# Designing a minibinder for a Streptomyces DUF7739 domain-containing protein

Target sequence: MSSWSISHGTSEGGRLHCAYGSTAVLARHLAHVLSAADWRSIKWVFDRPRGAPFAVADTAASRIADVLYRACGHELMPEVWAVMAYDLAVTADRAAGSREPWTWT

Starting binder, 73 residues: VKGINQLGFDDDFVEELERELGPEMAFIVIFYNNGSYASDGKRLEKAEKLLSKFSKEDLEKLEKMIEKYRKRA

Predicted starting complex, target first:
Amino acid sequence: MSSWSISHGTSEGGRLHCAYGSTAVLARHLAHVLSAADWRSIKWVFDRPRGAPFAVADTAASRIADVLYRACGHELMPEVWAVMAYDLAVTADRAAGSREPWTWT
Amino acid sequence: VKGINQLGFDDDFVEELERELGPEMAFIVIFYNNGSYASDGKRLEKAEKLLSKFSKEDLEKLEKMIEKYRKRA
């Protein structure tokens, strides 16, 4: 097991794959550029044990997407990690828009 | 990088990517392969720009690694 497989709101729509190490590095950059309140609101997703699947309710996914969009636009966010944050935000946003759980497996 | 999209998300490949080439390279390779955002010209162009920051030696390592995993099929 080397990566998260993250839903786009439907099980048939393909999945976003995120390597565990890349996700851990992204989390460090998120913690650095986000306000304390914003980071606290999403930290729990990144604290999940590797290889332990979980689901995020559609309403929580919408709020997480908004936080991730703010992070990817931050001037101190490195380009690679801004691209990753954006990819991730889009999946959460699509899950919320489809009224589906946002799943990490 | 030739054949990169044929590897999918094989666990051994991804683990070797992170170990030998680092988490930034691993993200870029996985970003290239993520089908959820379609293979439009902008995604491919972005991936190539991000990869251009790596040395020729690192890109050659990536190429050899891709060939290694393609042959095990």

All structures and binding effects here are predictions, not measurements, and could be mistaken.

## The binder's second helix and its neighbors

Q: What is F27V/I30T likely to do to binding, relative to the reference (the best design so far, here the starting one)?

A: Likely diminish it. In the binder's helix 2, Phe27 rests against the target's Val80, Val83 and Met84. Valine trades Val83 for Trp81 and loses a backbone hydrogen bond to target Ser22, while Thr30 only grazes the target's His17. Both side chains shrink, probably burying less nonpolar surface.

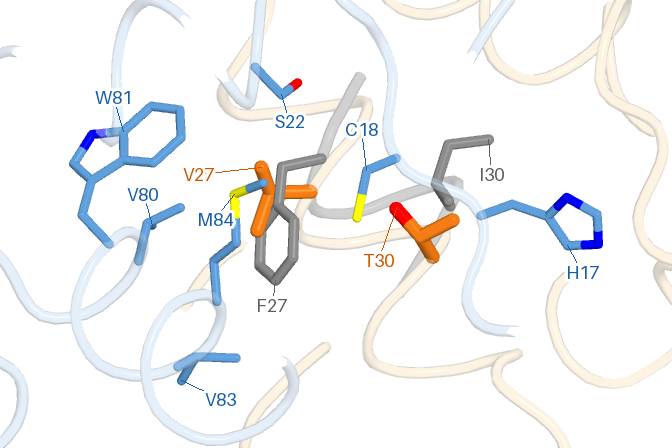
F27V/I30T near target His17, Val80, Val83 and Met84, with old side chains gray, new ones orange and target residues blue. Here and below, any dashes link polar atoms that lie close in one sampled model; the text goes by what most predictions agree on, which may be fewer bonds.

Q: How does P23D/E24N/Y37E compare with the reference in affinity?

A: It is predicted to fall far short, with no reliable placement on the target. In the reference, these helix 2 residues meet largely nonpolar target surfaces: Pro23 at Val25, Glu24 at Val80 and Trp81, and Tyr37 at Leu16 and Val90. Polar replacements may cover them poorly, and Glu37 would lie near the target's acidic Asp87.

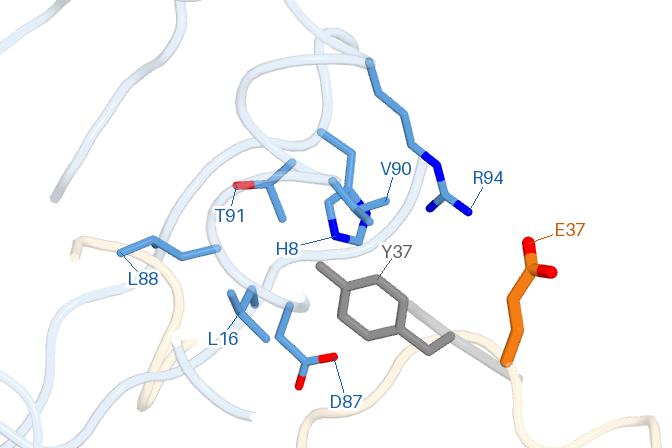
Y37E overlaid on the earlier pose, near target Leu16, Asp87 and Val90.

Q: How does the E24I/I30N/K46M variant bind compared with the reference?

A: Much more weakly, by prediction, and its position is uncertain. Methionine cannot keep the salt bridge from Lys46, in binder helix 3, to target Glu79. Asn30 puts a polar amide where isoleucine meets the target's His17, and Ile24 branches beside the target's Trp81. Any of these could contribute.

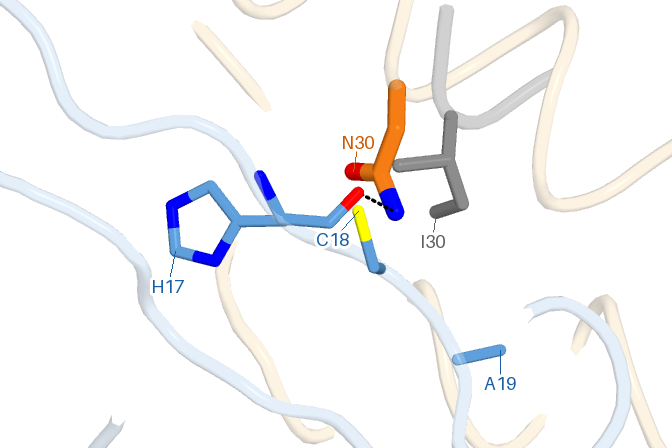
I30N with target His17, Cys18 and Ala19.

Q: Is F9L/P23D a stronger or weaker binder than the reference?

A: Weaker, in the model. Leu9, in a binder loop, still touches the target's His17. Asp23 keeps proline's backbone hydrogen bond to target Ser22 and its contact with Val25, and also reaches Gly21. These contacts hardly explain the decline, though losing an aromatic ring or proline's rigidity might.

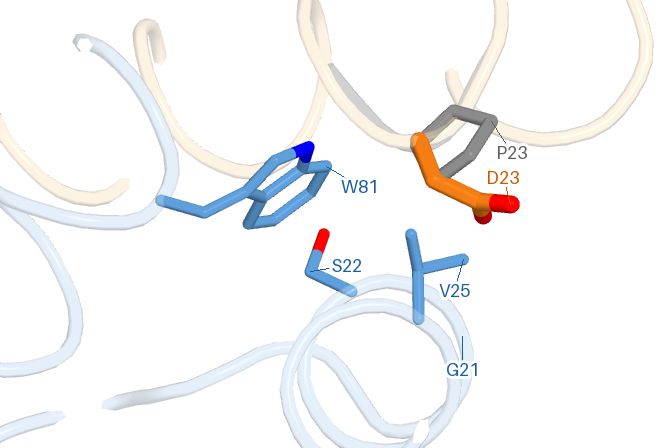
P23D with target Gly21, Ser22 and Val25.

Q: If the binder carried F31I/Y37R, would its binding get stronger?

A: No, it is expected to weaken greatly. Ile31, in helix 2, retains the target's Val83 but no longer reaches Asp87 as phenylalanine does. Arg37 gives up tyrosine's contacts with target Leu16, Asp87 and Val90 and finds no lasting partner. The effects of the two lost rings cannot be separated here.

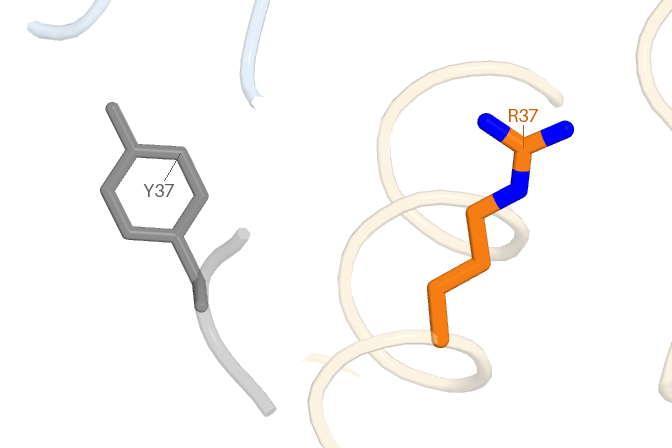
Y37R, with the earlier binder overlaid on the new pose and no target residues in view.

## Along the target's N-terminal stretch

Q: What is E18N/P23I/N34K likely to do to binding?

A: Likely diminish it sharply, leaving no trustworthy pose. In the reference, Glu18 of binder helix 1 hydrogen-bonds to the backbone of target Gly21 and Ser22, and Asn34 of helix 2 to that of His17. The shorter Asn18 and longer Lys34 may miss these partners, while Ile23 removes the proline at the start of helix 2.

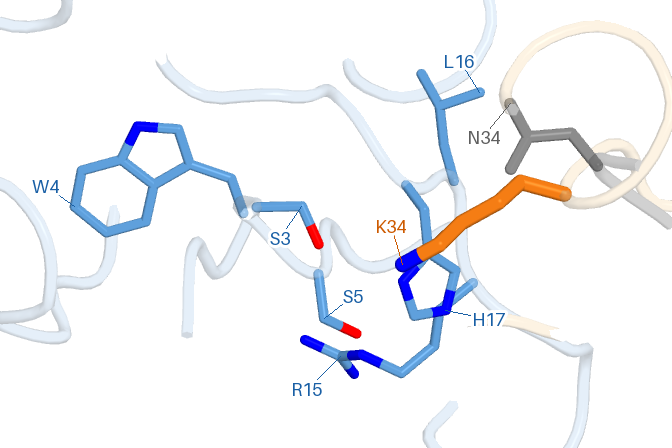
N34K overlaid on the earlier pose, near target Arg15, Leu16 and His17.

Q: How does the affinity of V14A/F27L/N34L compare with the reference's?

A: Its predicted affinity is far lower, and no convincing complex emerges. Ala14 shrinks a helix 1 side chain that touches target Ser2, and Leu34 has no polar group for the target's His17 backbone. Leu27 stays hydrophobic but lacks the broad ring that spans the target's Val80, Val83 and Met84.

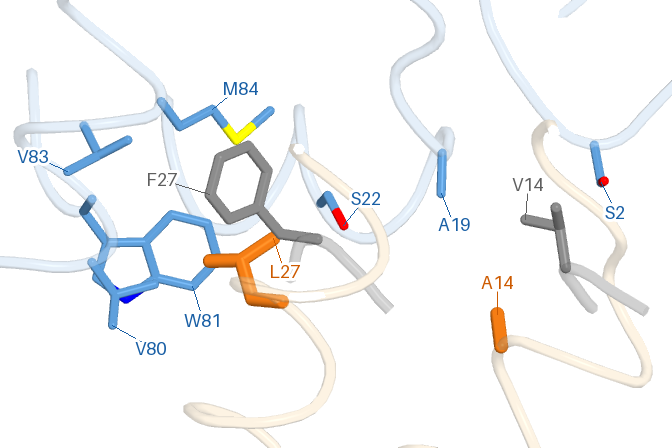
F27L and V14A with target Ser2, Val80, Val83 and Met84.

Q: How does E15K/I30F bind the target compared with the reference?

A: About as well, according to the model, so the reference stays. Lys15, in helix 1, touches target Ser2 just as glutamate does, despite the reversed charge. Phe30 extends from the target's His17 to Ser3, Cys18 and Ala19. There seems to be room for a larger hydrophobic group, although the pair brings no net gain.

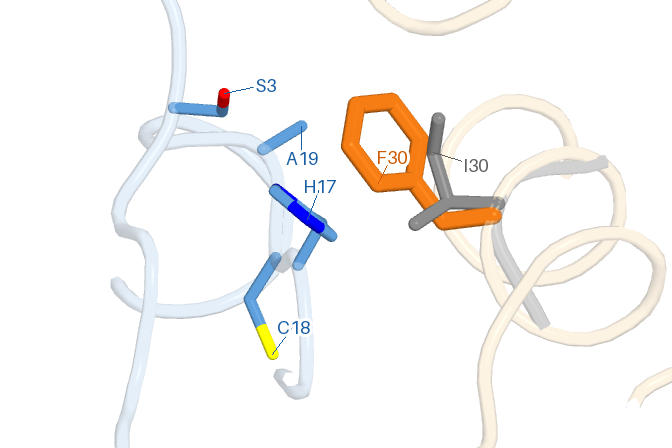
I30F with target Ser3, His17, Cys18 and Ala19.

Q: Does D11E/F27L/N34Y make a stronger or weaker binder?

A: A much weaker one is predicted, with no dependable pose. Asp11, in binder helix 1, hydrogen-bonds to the target's Met1 and Ser2, and glutamate's extra carbon could misplace the carboxylate. The variant also removes the Phe27 ring and puts a bulky tyrosine against the target's Leu16 and His17, so the cause is unresolved.

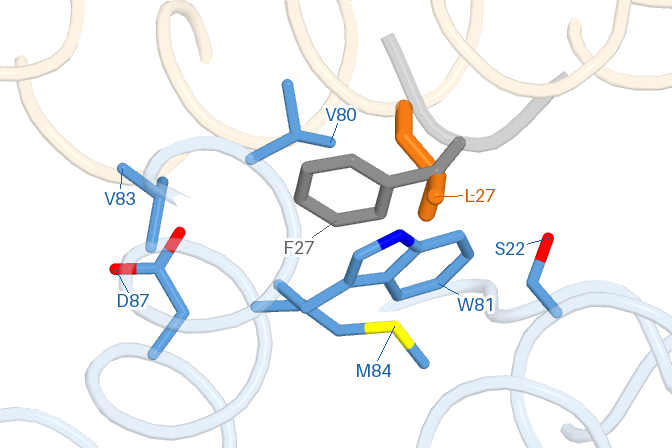
F27L with target Val80, Val83 and Met84.

Q: Would carrying D11N/E18R strengthen the binder's hold?

A: No, the prediction is a severe weakening, with the binder's placement in doubt. Both mutations remove carboxylates that hydrogen-bond to the target's backbone, at Met1 and Ser2 for Asp11 and at Gly21 and Ser22 for Glu18. Neutral asparagine is a weaker acceptor and arginine's side chain is a donor, which may explain the loss.

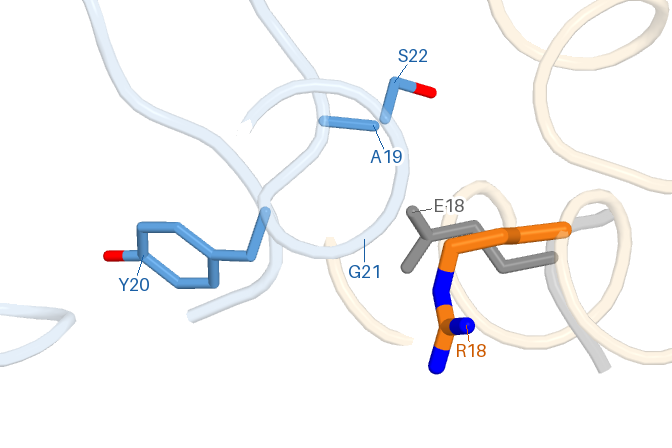
E18R overlaid on the earlier pose, near target Ala19, Gly21 and Ser22.

Q: What effect is E18S/E24N/F27K likely to have on binding?

A: It is likely to diminish it greatly, and the model cannot settle on a pose. Lys27 brings a charge to the target's nonpolar Val80, Val83 and Met84, where burial would probably be costly. The shorter Ser18 and Asn24 may also fail to reach the target's Gly21 and Trp81, respectively.

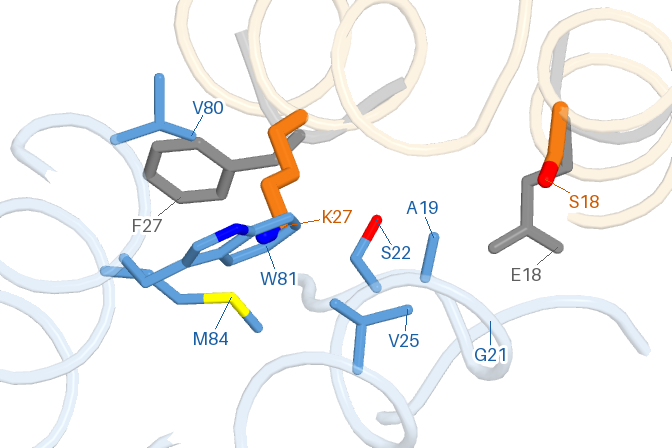
F27K and E18S overlaid on the earlier pose, near target Gly21, Ser22, Val80 and Met84.

Q: Where does F9H/V14Q/F31Y stand in affinity against the reference?

A: Far below it, as computed. Yet binder His9 still meets target His17, Tyr31 keeps the target's Val83 and Asp87, and Gln14 forms hydrogen bonds to target Ser2 and Ser3. Elsewhere, the binder's Lys46 loses its salt bridge to Glu79. The contacts do not readily account for so large a drop, but all three mutations add polarity, which may make burial harder.

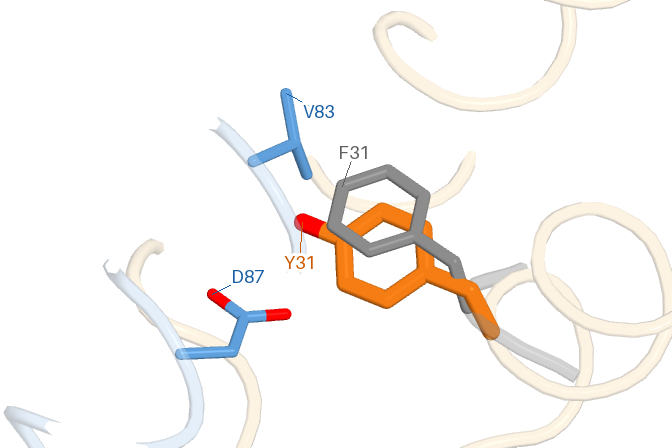
F31Y with target Val83 and Asp87.

Q: How does the F9T/D11V/E15I variant bind relative to the reference?

A: It is modelled as binding far more weakly, without a credible pose. Valine's side chain cannot make Asp11's hydrogen bonds to the target's Met1 and Ser2, and Ile15 adds another nonpolar group near that polar end. Thr9 also offers the target's His17 much less surface than phenylalanine.

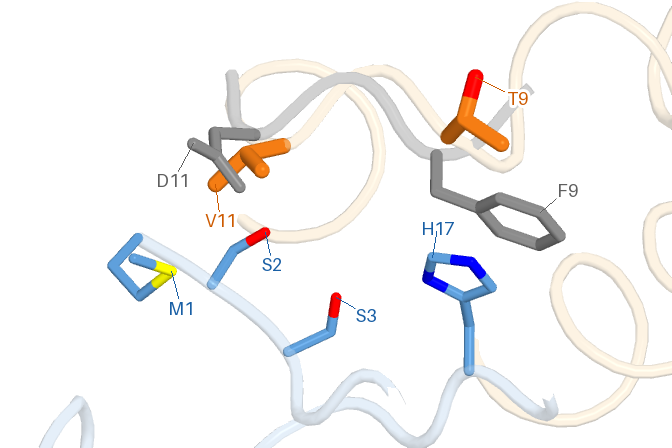
D11V and F9T overlaid on the earlier pose, near target Met1, Ser2 and His17.

## Helix 2 and the surrounding bundle

Q: Is F27Y/N34F stronger or weaker than the reference?

A: Neither: it is predicted to be about on par, and is not carried forward. Tyr27 keeps the target's Val83 and Met84, loses Val80 and Ser22, reaches Leu16 and Cys18, and hydrogen-bonds to Asp87. Phe34 touches target Leu16 but gives up the hydrogen bond to His17. That bond appears dispensable here, though gains and losses could be cancelling.

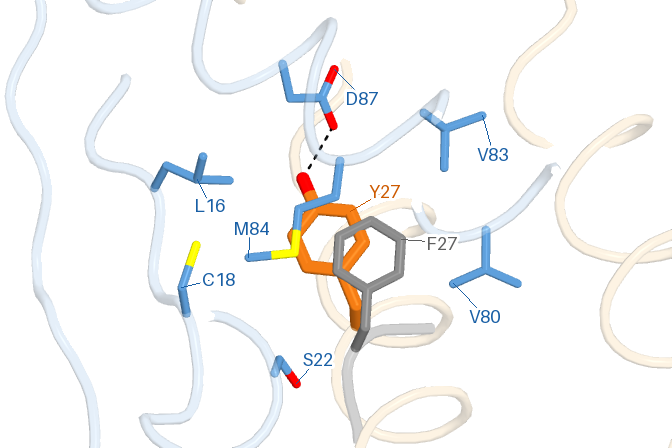
F27Y with target Leu16, Cys18, Val83, Met84 and Asp87.

Q: If the binder carried I30A/N34Q, would it bind more tightly?

A: No, it is expected to weaken instead. Gln34 preserves asparagine's contacts with target Leu16 and His17, including the backbone hydrogen bond, whereas Ala30 scarcely reaches His17. As with threonine earlier, lost bulk at binder position 30 is a plausible cause, though not an isolated one.

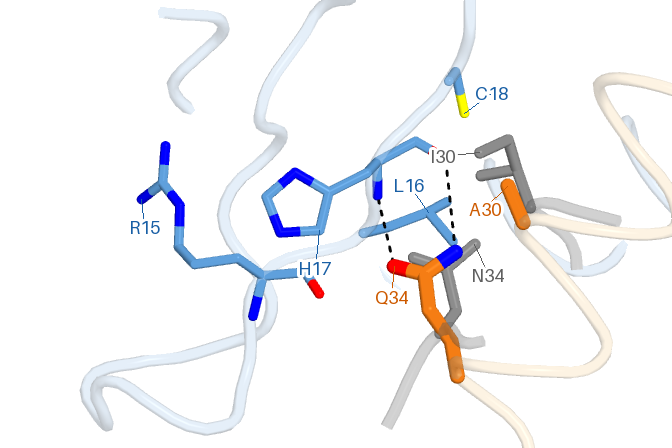
N34Q and I30A with target Leu16, His17 and Cys18.

Q: What is F27L/S36M/L51K likely to do to binding?

A: Likely reduce it steeply, with no well-defined complex. Neither Ser36 in helix 2 nor Leu51 in helix 3 has a persistent target contact in the reference. Suspicion therefore falls on losing the Phe27 ring from the target's Val80, Val83 and Met84, although the other mutations could disturb the binder's fold.

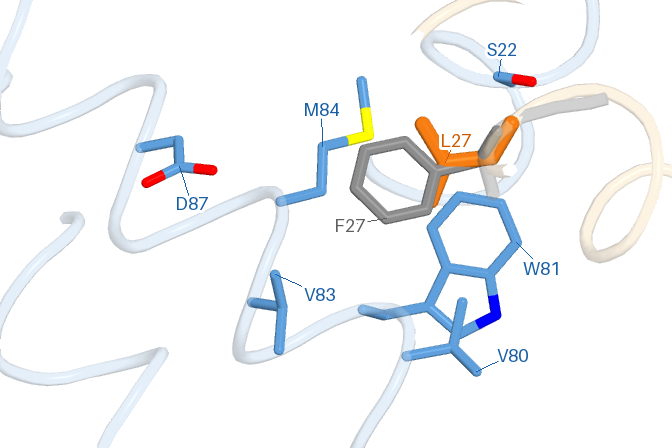
F27L beside target Val80, Trp81, Val83 and Met84.

Q: How does P23K/F27L/S36G compare with the reference in affinity?

A: It trails far behind in the prediction, and its pose is unreliable. Lys23 replaces the rigid proline beside target Ser22 and Val25, and Gly36 may loosen helix 2. Every variant containing Leu27 has fared this badly, suggesting that hydrophobicity alone is insufficient there, though leucine is never tested by itself.

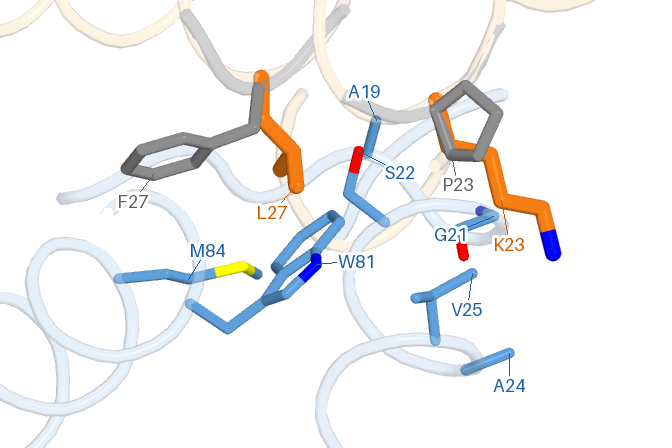
F27L and P23K overlaid on the earlier pose, near target Ser22, Val25 and Met84.

Q: How does I30L/L59K bind compared with the reference?

A: It is predicted to bind more tightly and becomes the new reference. Leu30 keeps the target's His17 and extends to Cys18 and Ala19, and the binder's Lys49 gains a salt bridge to target Glu79. Lys59, in helix 4, stays off the interface, as leucine does. Leu30 may fit the target's strand better than isoleucine, but an indirect effect of Lys59 remains possible.

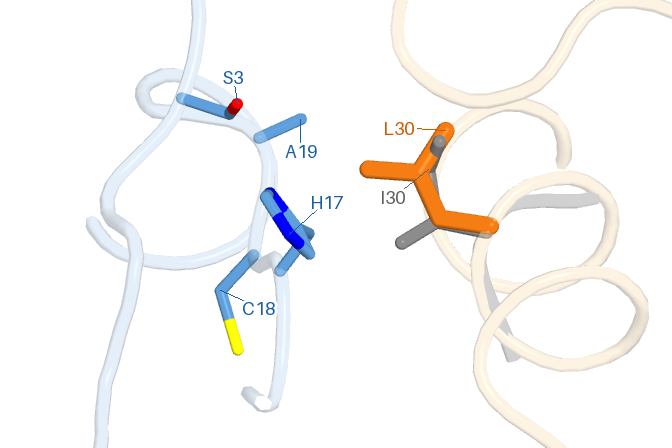
I30L with target His17, Cys18 and Ala19.

Q: Added to that reference, does A26V/G35A/Y37K give a stronger or weaker binder?

A: Stronger, by prediction, so these helix 2 mutations are kept too. Val26, like alanine, only brushes target Ala19 and Ser22, and position 35 stays clear of the target. Tyr37, which in this reference hydrogen-bonds to target Gly14 and Arg94, gives way to a lysine with no stable partner. The binder's Glu18 and Phe27 also lose hydrogen bonds to the target. The contacts do not explain the gain; replacing glycine with alanine may stabilize the helix.

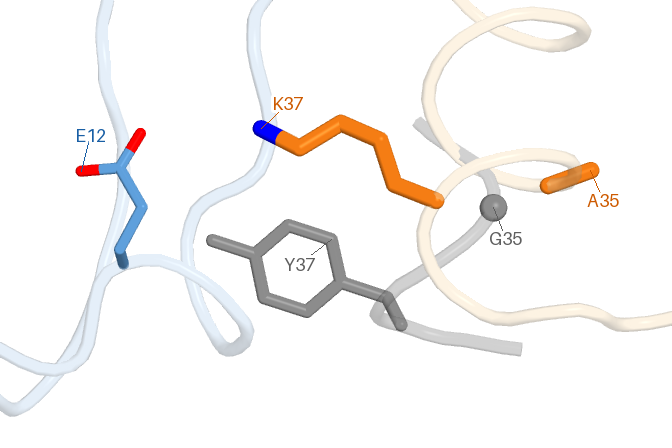
Y37K and G35A near target Glu12, with the earlier binder overlaid on the new pose.

## The interface as a whole

The best design carries A26V/I30L/G35A/Y37K/L59K. It is predicted to bind far better than the starting design, and its interface is modelled with confidence.

Final binder: VKGINQLGFDDDFVEELERELGPEMVFIVLFYNNASKASDGKRLEKAEKLLSKFSKEDKEKLEKMIEKYRKRA

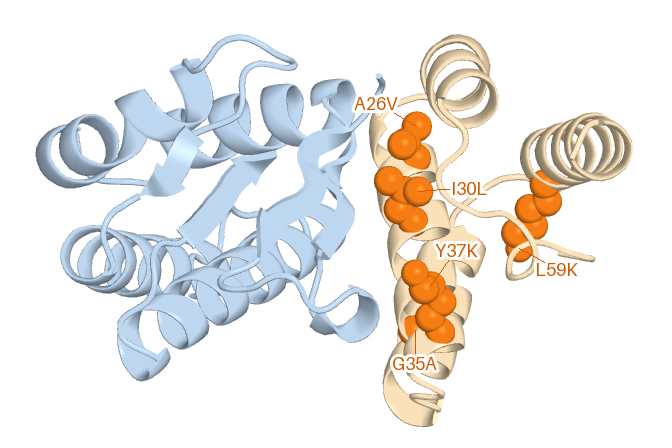
The final complex, with the target pale blue, the binder pale orange and side chains that differ from the start as orange spheres.

Because mutations always come in groups, advice on single positions is inference. The predictions favor an aromatic ring at binder position 27, over the target's Val80, Val83 and Met84: phenylalanine serves and tyrosine appears tolerated, while variants with valine, leucine or lysine decline. Position 30 suits a sizeable hydrophobic residue along the target's His17 to Ala19 strand, with leucine in the best design, and small or polar residues look best avoided.

Around this center, the predictions favor keeping the binder's Phe31 against target Val83, Phe9 against His17, Pro23 at Ser22 and Val25, and Glu24 along Val80 and Trp81. At the edges, they favor the binder's Asp11 hydrogen-bonding to Met1 and Ser2, and its Arg43 and Lys46 pairing with Asp87 and Glu79, with Leu50 beside Glu79 and Val80.

The final design does without the starting hydrogen bonds of the binder's Glu18 and Asn34 and without the Tyr37 ring, although every variant replacing Glu18 fares poorly. Overall, the predictions favor well-fitted nonpolar side chains on helix 2, flanked by polar anchors, and disfavor shrinking that center or putting charge into it.